User: The target is the flagellar biosynthesis repressor FlbT from unclassified Syntrophaceae.

Target sequence: MALRIELKPRERFILGGAVVRNGDARSEWVLENNVPILRGKNIMSLEEADTPCKRMYFLIQLMYVEGGNLEGHQDTYWALVRDIVGAAPSLLDLIDAVNEQIVGGRYYEALKLTRKLINEEERLIRHADAGSGLSEHP

Starting minibinder: MRRKLSKEEVEEKFELFVKYLKSFGLGSAFMFLAVIAFLAALATGDLNILERFKEKYVARARRRGLSEEEARRIWDKVIEFAER

In silico complex, binder last:
Amino acid sequence: MALRIELKPRERFILGGAVVRNGDARSEWVLENNVPILRGKNIMSLEEADTPCKRMYFLIQLMYVEGGNLEGHQDTYWALVRDIVGAAPSLLDLIDAVNEQIVGGRYYEALKLTRKLINEEERLIRHADAGSGLSEHP
Amino acid sequence: MRRKLSKEEVEEKFELFVKYLKSFGLGSAFMFLAVIAFLAALATGDLNILERFKEKYVARARRRGLSEEEARRIWDKVIEFAER
Repeated sequence: MALRIELKPRERFILGGAVVRNGDARSEWVLENNVPILRGKNIMSLEEADTPCKRMYFLIQLMYVEGGNLEGHQDTYWALVRDIVGAAPSLLDLIDAVNEQIVGGRYYEALKLTRKLINEEERLIRHADAGSGLSEHP
Repeated sequence: MRRKLSKEEVEEKFELFVKYLKSFGLGSAFMFLAVIAFLAALATGDLNILERFKEKYVARARRRGLSEEEARRIWDKVIEFAER
């Protein structure tokens, strides 16, 4: 069954390993077979990946759009896991959950869980900043 | 009591561990669970992580066609390797 998608002007999506940006006009596309697709806010750019957990999201995104290419990225993935768990052991159970989805080939679910991981990372960073900024009474 | 390894020590021991796992002909599913737990244990110095993951690993291995006995035997070797 063909899937019809309607793209807004300048909308980005990832299709079968290609990063595509629509032109200045609306367009309609028909996808006639199953390929990895990622649209809108679920796409992370390299520039946005400025924390270890965001870099993990970006890497899983690459695995997904490359058709489930875990083996091509495994060394980088393991180095990220080592660094994140070493710095923040409380994140281990979430990382294990992400890893189980990747091993099962469920890359979109892995990306959703990695957003939770990013949220937890931001919470940890915010608490560290709050601790340093609470000295208002000498 | 276990001491945290340096970043260089973790990297060196990890490289040896990957070669060790490959010698068993393990599928990528096994390798990826074992690697996560192994890296976590070495990076934190908390080897109890490997015991925590044992039942998950065995369950996941059984779903992929390994016998329970073989899965437990392999995980015990992972623990032994981490303790060296």

Reply: All structures and binding effects here come from computation rather than measurement.

User: What does I36A do in the binder's second helix?

Reply: Predicted affinity is higher, making this the current lead. Ile36 packs against the target's Val81 and Asn99, whereas alanine only grazes them and their neighbors. Binder Ser28 gains a hydrogen bond to target Gln74, and binder Ala29 meets target Val103, although some first-helix contacts and Leu39's contact with target Trp78 disappear. The smaller side chain may let the helix settle more comfortably.

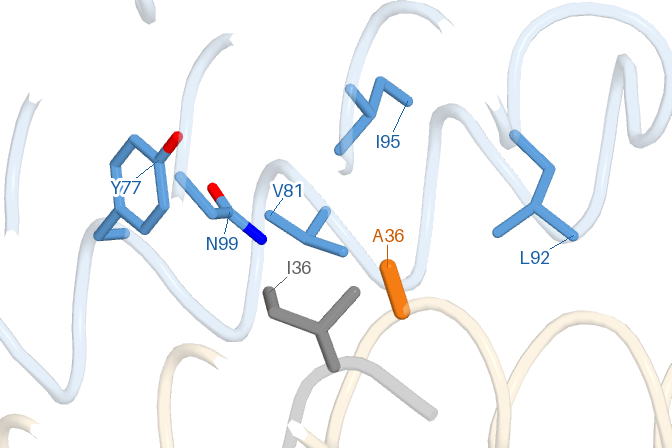
I36A beside target Tyr77, Val81, Leu92, Ile95 and Asn99, with the old side chain gray, the new one orange and target residues blue. The close-ups each come from a single predicted structure, whose polar contacts are dashed; only those that persist from model to model count as bonds in the text.

User: And L39V, a turn further along?

Reply: This is expected to help, and it joins I36A in the current lead. Leucine contacts the target's Val81 and Arg82; valine contacts Arg82 and Val85. Binder Ala43 now reaches target Gly86, while binder Val35 loses target Trp78. A shorter side chain probably lets this end of the helix approach more closely.

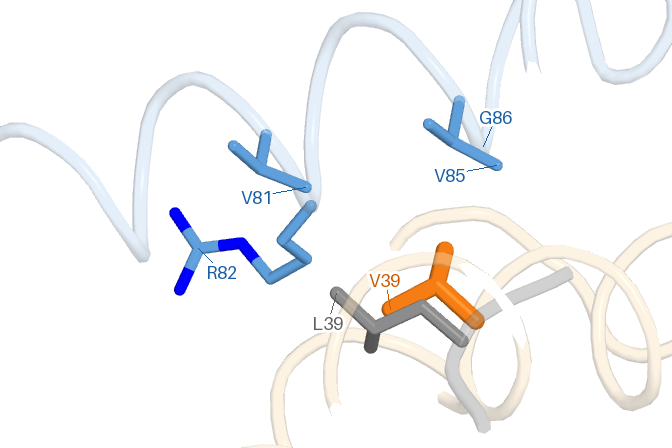
L39V with target Val81, Arg82, Val85 and Gly86.

User: What about F53Y in the third helix?

Reply: Predicted affinity is about the same, so the current lead stays. Both rings lie against the target's Leu92 and Asp96. Tyrosine adds a hydrogen bond to target Asp93, but binder Arg52 loses its salt bridge there, so one polar contact may simply replace another.

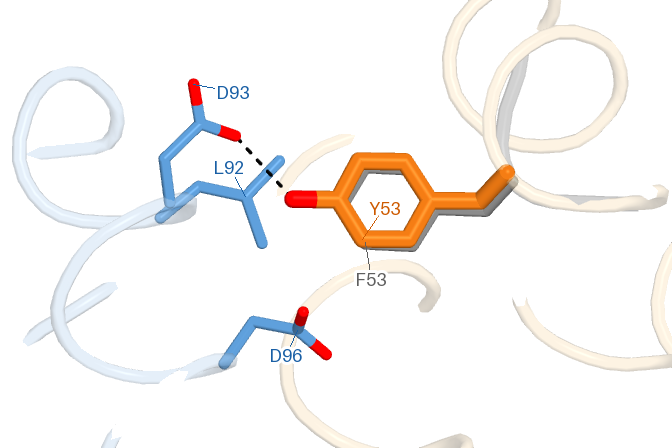
F53Y with target Leu92, Asp93 and Asp96.

User: How does A40P fare in the second helix?

Reply: Predicted affinity is far lower. Proline keeps alanine's contact with target Leu92 and adds Val85, but binder Val39 loses Val85, and binder Phe32 loses its backbone hydrogen bond to target Asn99. Proline is larger and lacks the amide hydrogen a helix uses, so it may crowd or distort this stretch.

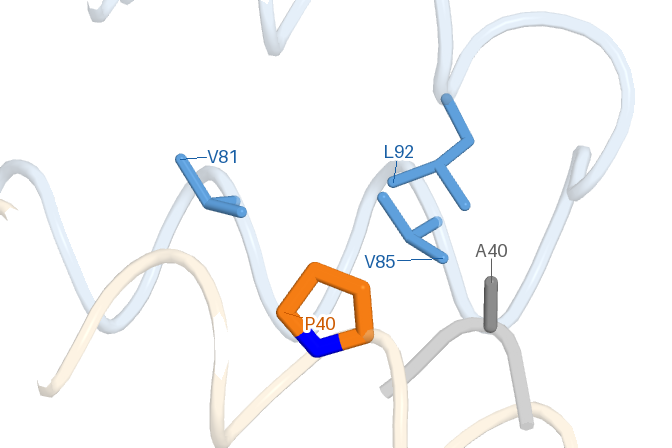
A40P with target Val81, Val85 and Leu92.

User: What happens with I49L in the third helix?

Reply: It is expected to hurt. Isoleucine only brushes target Leu92, while leucine rests more fully against it, and binder Arg52 loses its salt bridge to target Asp93. That bridge also disappears in F53Y without a net cost, so the contacts don't clearly explain the decline.

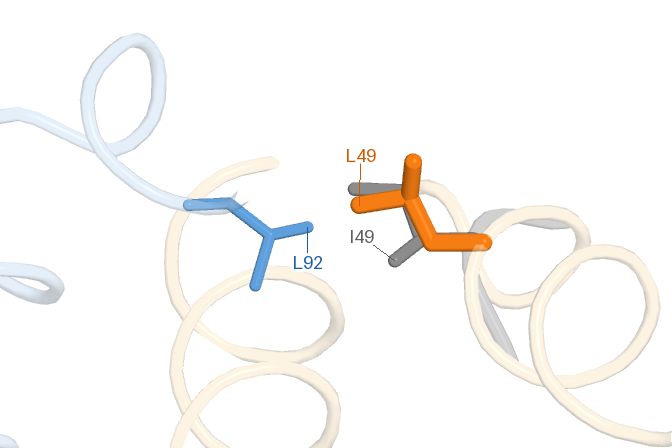
I49L with target Leu92.

User: And A40L?

Reply: This mutation is expected to hurt badly. Alanine fits against target Leu92, but with leucine the complex cannot be modelled reliably, so its contacts are unknown. Together with proline, this suggests little spare room at position 40.

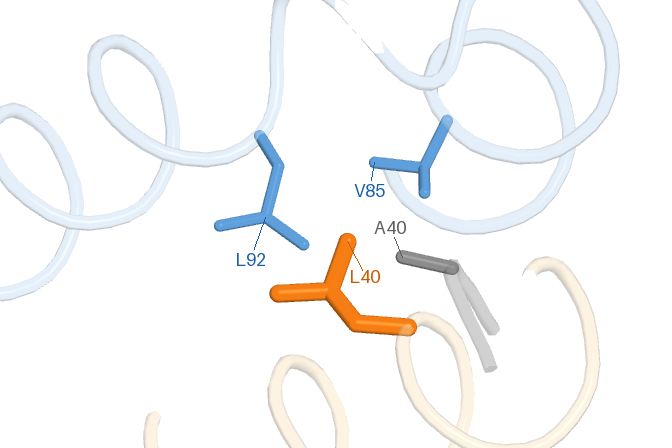
A40L with target Val85 and Leu92.

User: What does R64Y do in the third helix?

Reply: Predicted affinity hardly moves, and the current lead stands. Arginine lies against target Val103 and hydrogen bonds to its backbone. Tyrosine keeps only the packing, suggesting that the hydrogen bond is dispensable.

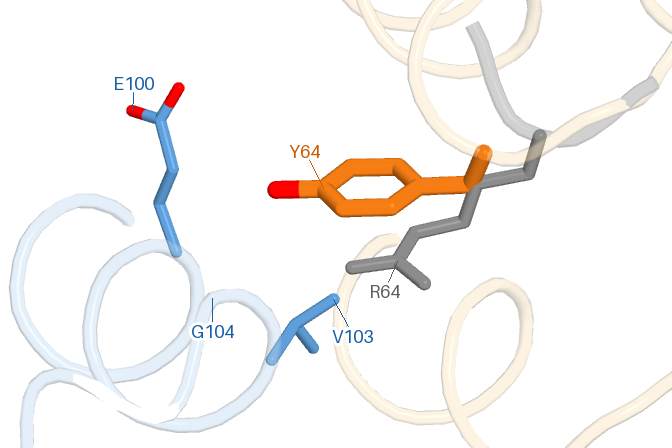
R64Y with target Glu100, Val103 and Gly104.

User: What about K22E in the first helix?

Reply: The design has lower predicted affinity. Lysine lightly touches the target's Asp75 and Trp78, whereas glutamate makes no lasting contact. A negative charge near Asp75 may be unwelcome, even though binder Glu11 gains a salt bridge to target Arg82.

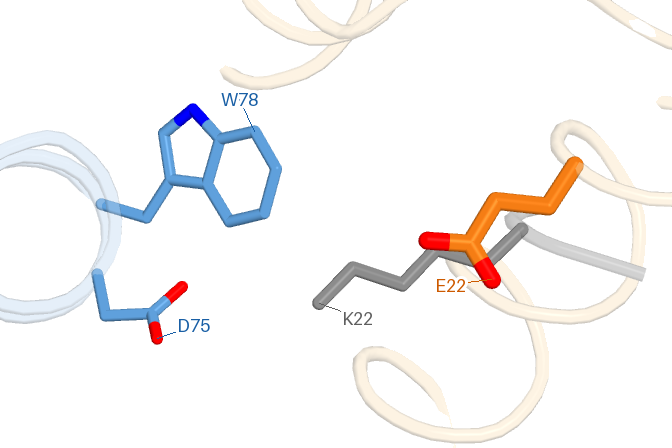
K22E with target Asp75 and Trp78.

User: And R52M in the third helix?

Reply: No real change is expected, so arginine stays. Methionine gives up the salt bridge to target Asp93 and finds no steady replacement. That bridge seems to contribute little, perhaps because water competes for the charges.

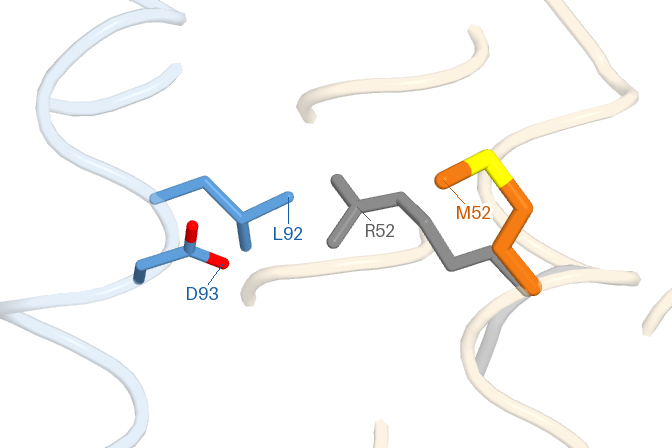
R52M with target Leu92 and Asp93.

User: How does K22Y compare?

Reply: It is level with the current lead in predicted affinity and isn't kept. Replacing lysine's glancing contacts, tyrosine hydrogen bonds to target Gln74 and leans on Trp78. These bring no net gain, but tolerance of a neutral residue fits the idea that glutamate's charge is the problem.

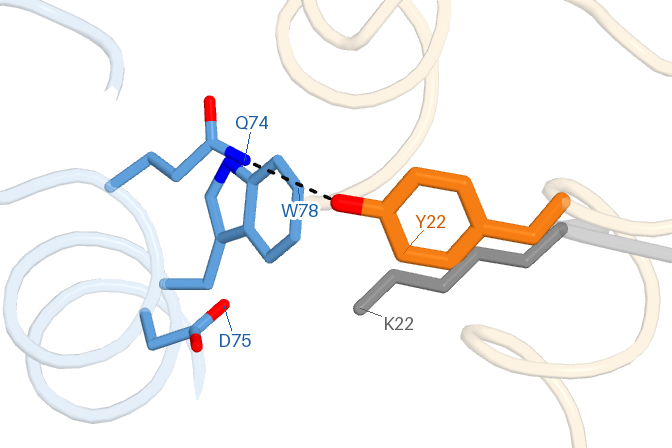
K22Y with target Gln74, Asp75 and Trp78.

User: What comes of V39Y?

Reply: Predicted affinity drops sharply. Tyrosine touches the target's Arg82 and Val85, as valine does, but binder Ala43 loses target Gly86 and binder Phe14 loses target Trp78. Despite new contacts from binder Leu33 and Glu11, the bulky ring probably props the surfaces apart, consistent with valine outperforming leucine.

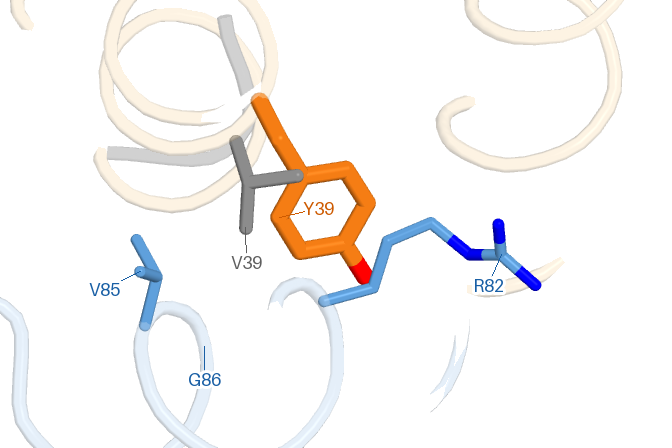
V39Y with target Arg82, Val85 and Gly86.

User: And R60Y in the third helix?

Reply: Predicted affinity is essentially unchanged, and the design is set aside. Arginine forms salt bridges with the target's Asp96 and Glu100; tyrosine has no stable partner, and binder Arg63 also loses Glu100. New contacts from binder Phe14 to target Ala79 and binder Val35 to target Trp78 may compensate.

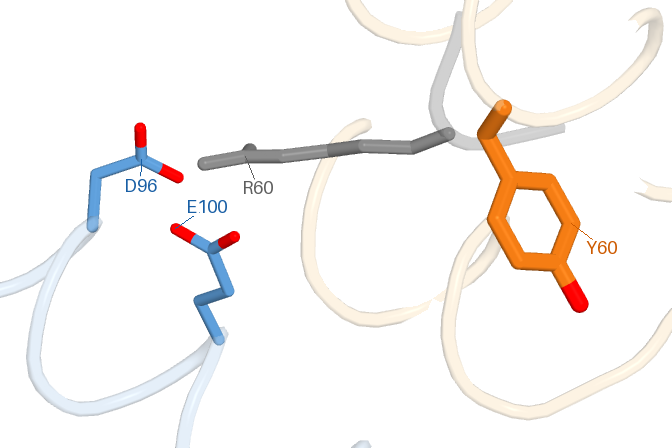
R60Y with target Asp96 and Glu100.

User: What does V35I do in the second helix?

Reply: It is expected to help, and it joins I36A+L39V in the current lead. Valine contacts target Val81, while isoleucine reaches both Val81 and Trp78. Its extra carbon plausibly fills a small hydrophobic gap beside the tryptophan ring.

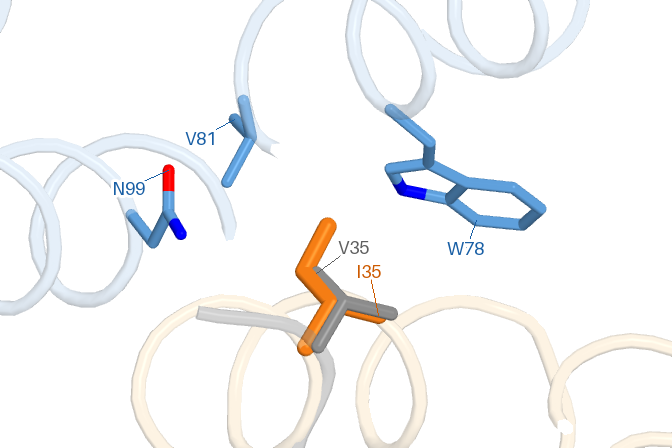
V35I with target Trp78, Val81 and Asn99.

User: What about R60L?

Reply: Here predicted affinity is lower. As with tyrosine, the salt bridges to target Asp96 and Glu100 vanish, including the one from binder Arg63. This time binder Ser28 also loses its packing against target Trp78, and binder Ile35 loses target Val81. Since R60Y is tolerated, those wider losses may explain the difference, although the two designs start from different leads.

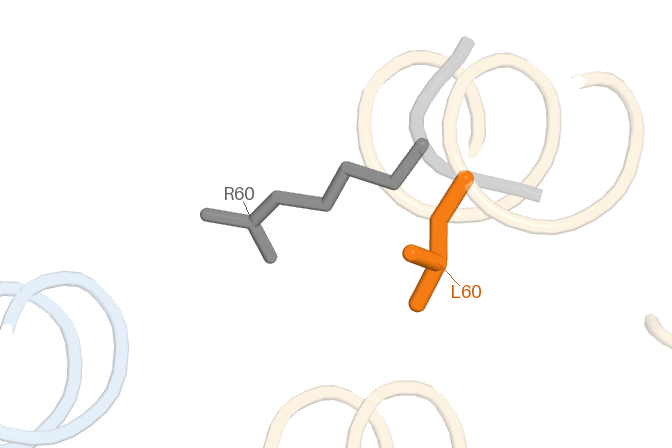
R60L with the old binder laid onto the new pose, and no target residue close enough to draw.

User: And T44W in the second helix?

Reply: The mutation is expected to hurt. Threonine and tryptophan both rest against target Pro89, so the large ring finds no new partner. It may fit awkwardly, but the contacts leave the cause open.

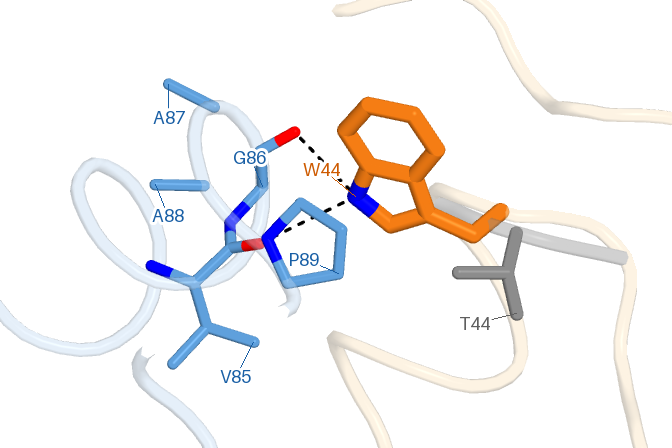
T44W with target Val85, Gly86, Ala87, Ala88 and Pro89.

User: How does A43S fare next door?

Reply: Predicted affinity holds steady, so alanine stays. Both small residues sit against target Gly86, and serine's hydroxyl gains no hydrogen bond to the target.

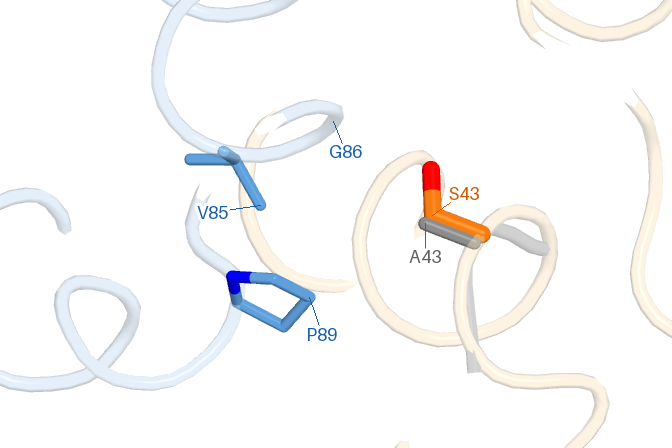
A43S with target Val85, Gly86 and Pro89.

User: Which design is best overall, and what does this target want?

Reply: The best is V35I+I36A+L39V, with much higher predicted affinity than the start and a confidently modelled interface.

Final sequence: MRRKLSKEEVEEKFELFVKYLKSFGLGSAFMFLAIAAFVAALATGDLNILERFKEKYVARARRRGLSEEEARRIWDKVIEFAER

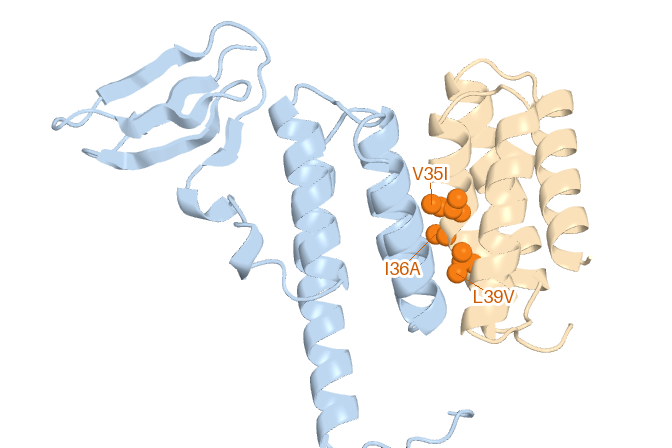
The final complex, with the target pale blue, the binder pale orange and side chains that differ from the start as orange spheres.

The predictions favor a closely fitting, largely hydrophobic second helix. They prefer isoleucine at binder position 35 against the target's Trp78 and Val81, alanine at 36, and valine at 39 against the target's Arg82 and Val85. Small residues suit position 40 beside target Leu92 and position 43 over target Gly86. Binder Phe32 lies among the target's Tyr77, Trp78 and Val103, and binder Phe14 covers target Trp78 and Arg82, though neither phenylalanine is varied here.

On the third helix, either phenylalanine or tyrosine suits position 53. The binder's Lys56, Arg60 and Arg63 complement the target's acidic Asp96 and Glu100, yet the arginines at 52, 60 and 64 can each be replaced by at least one neutral residue without a predicted cost.

The predictions disfavor bulk at binder positions 39, 40 and 44, proline at 40, glutamate at 22, and leucine at 49 or 60. Overall, they reward a snug fit along the second helix more than added polar contacts around it.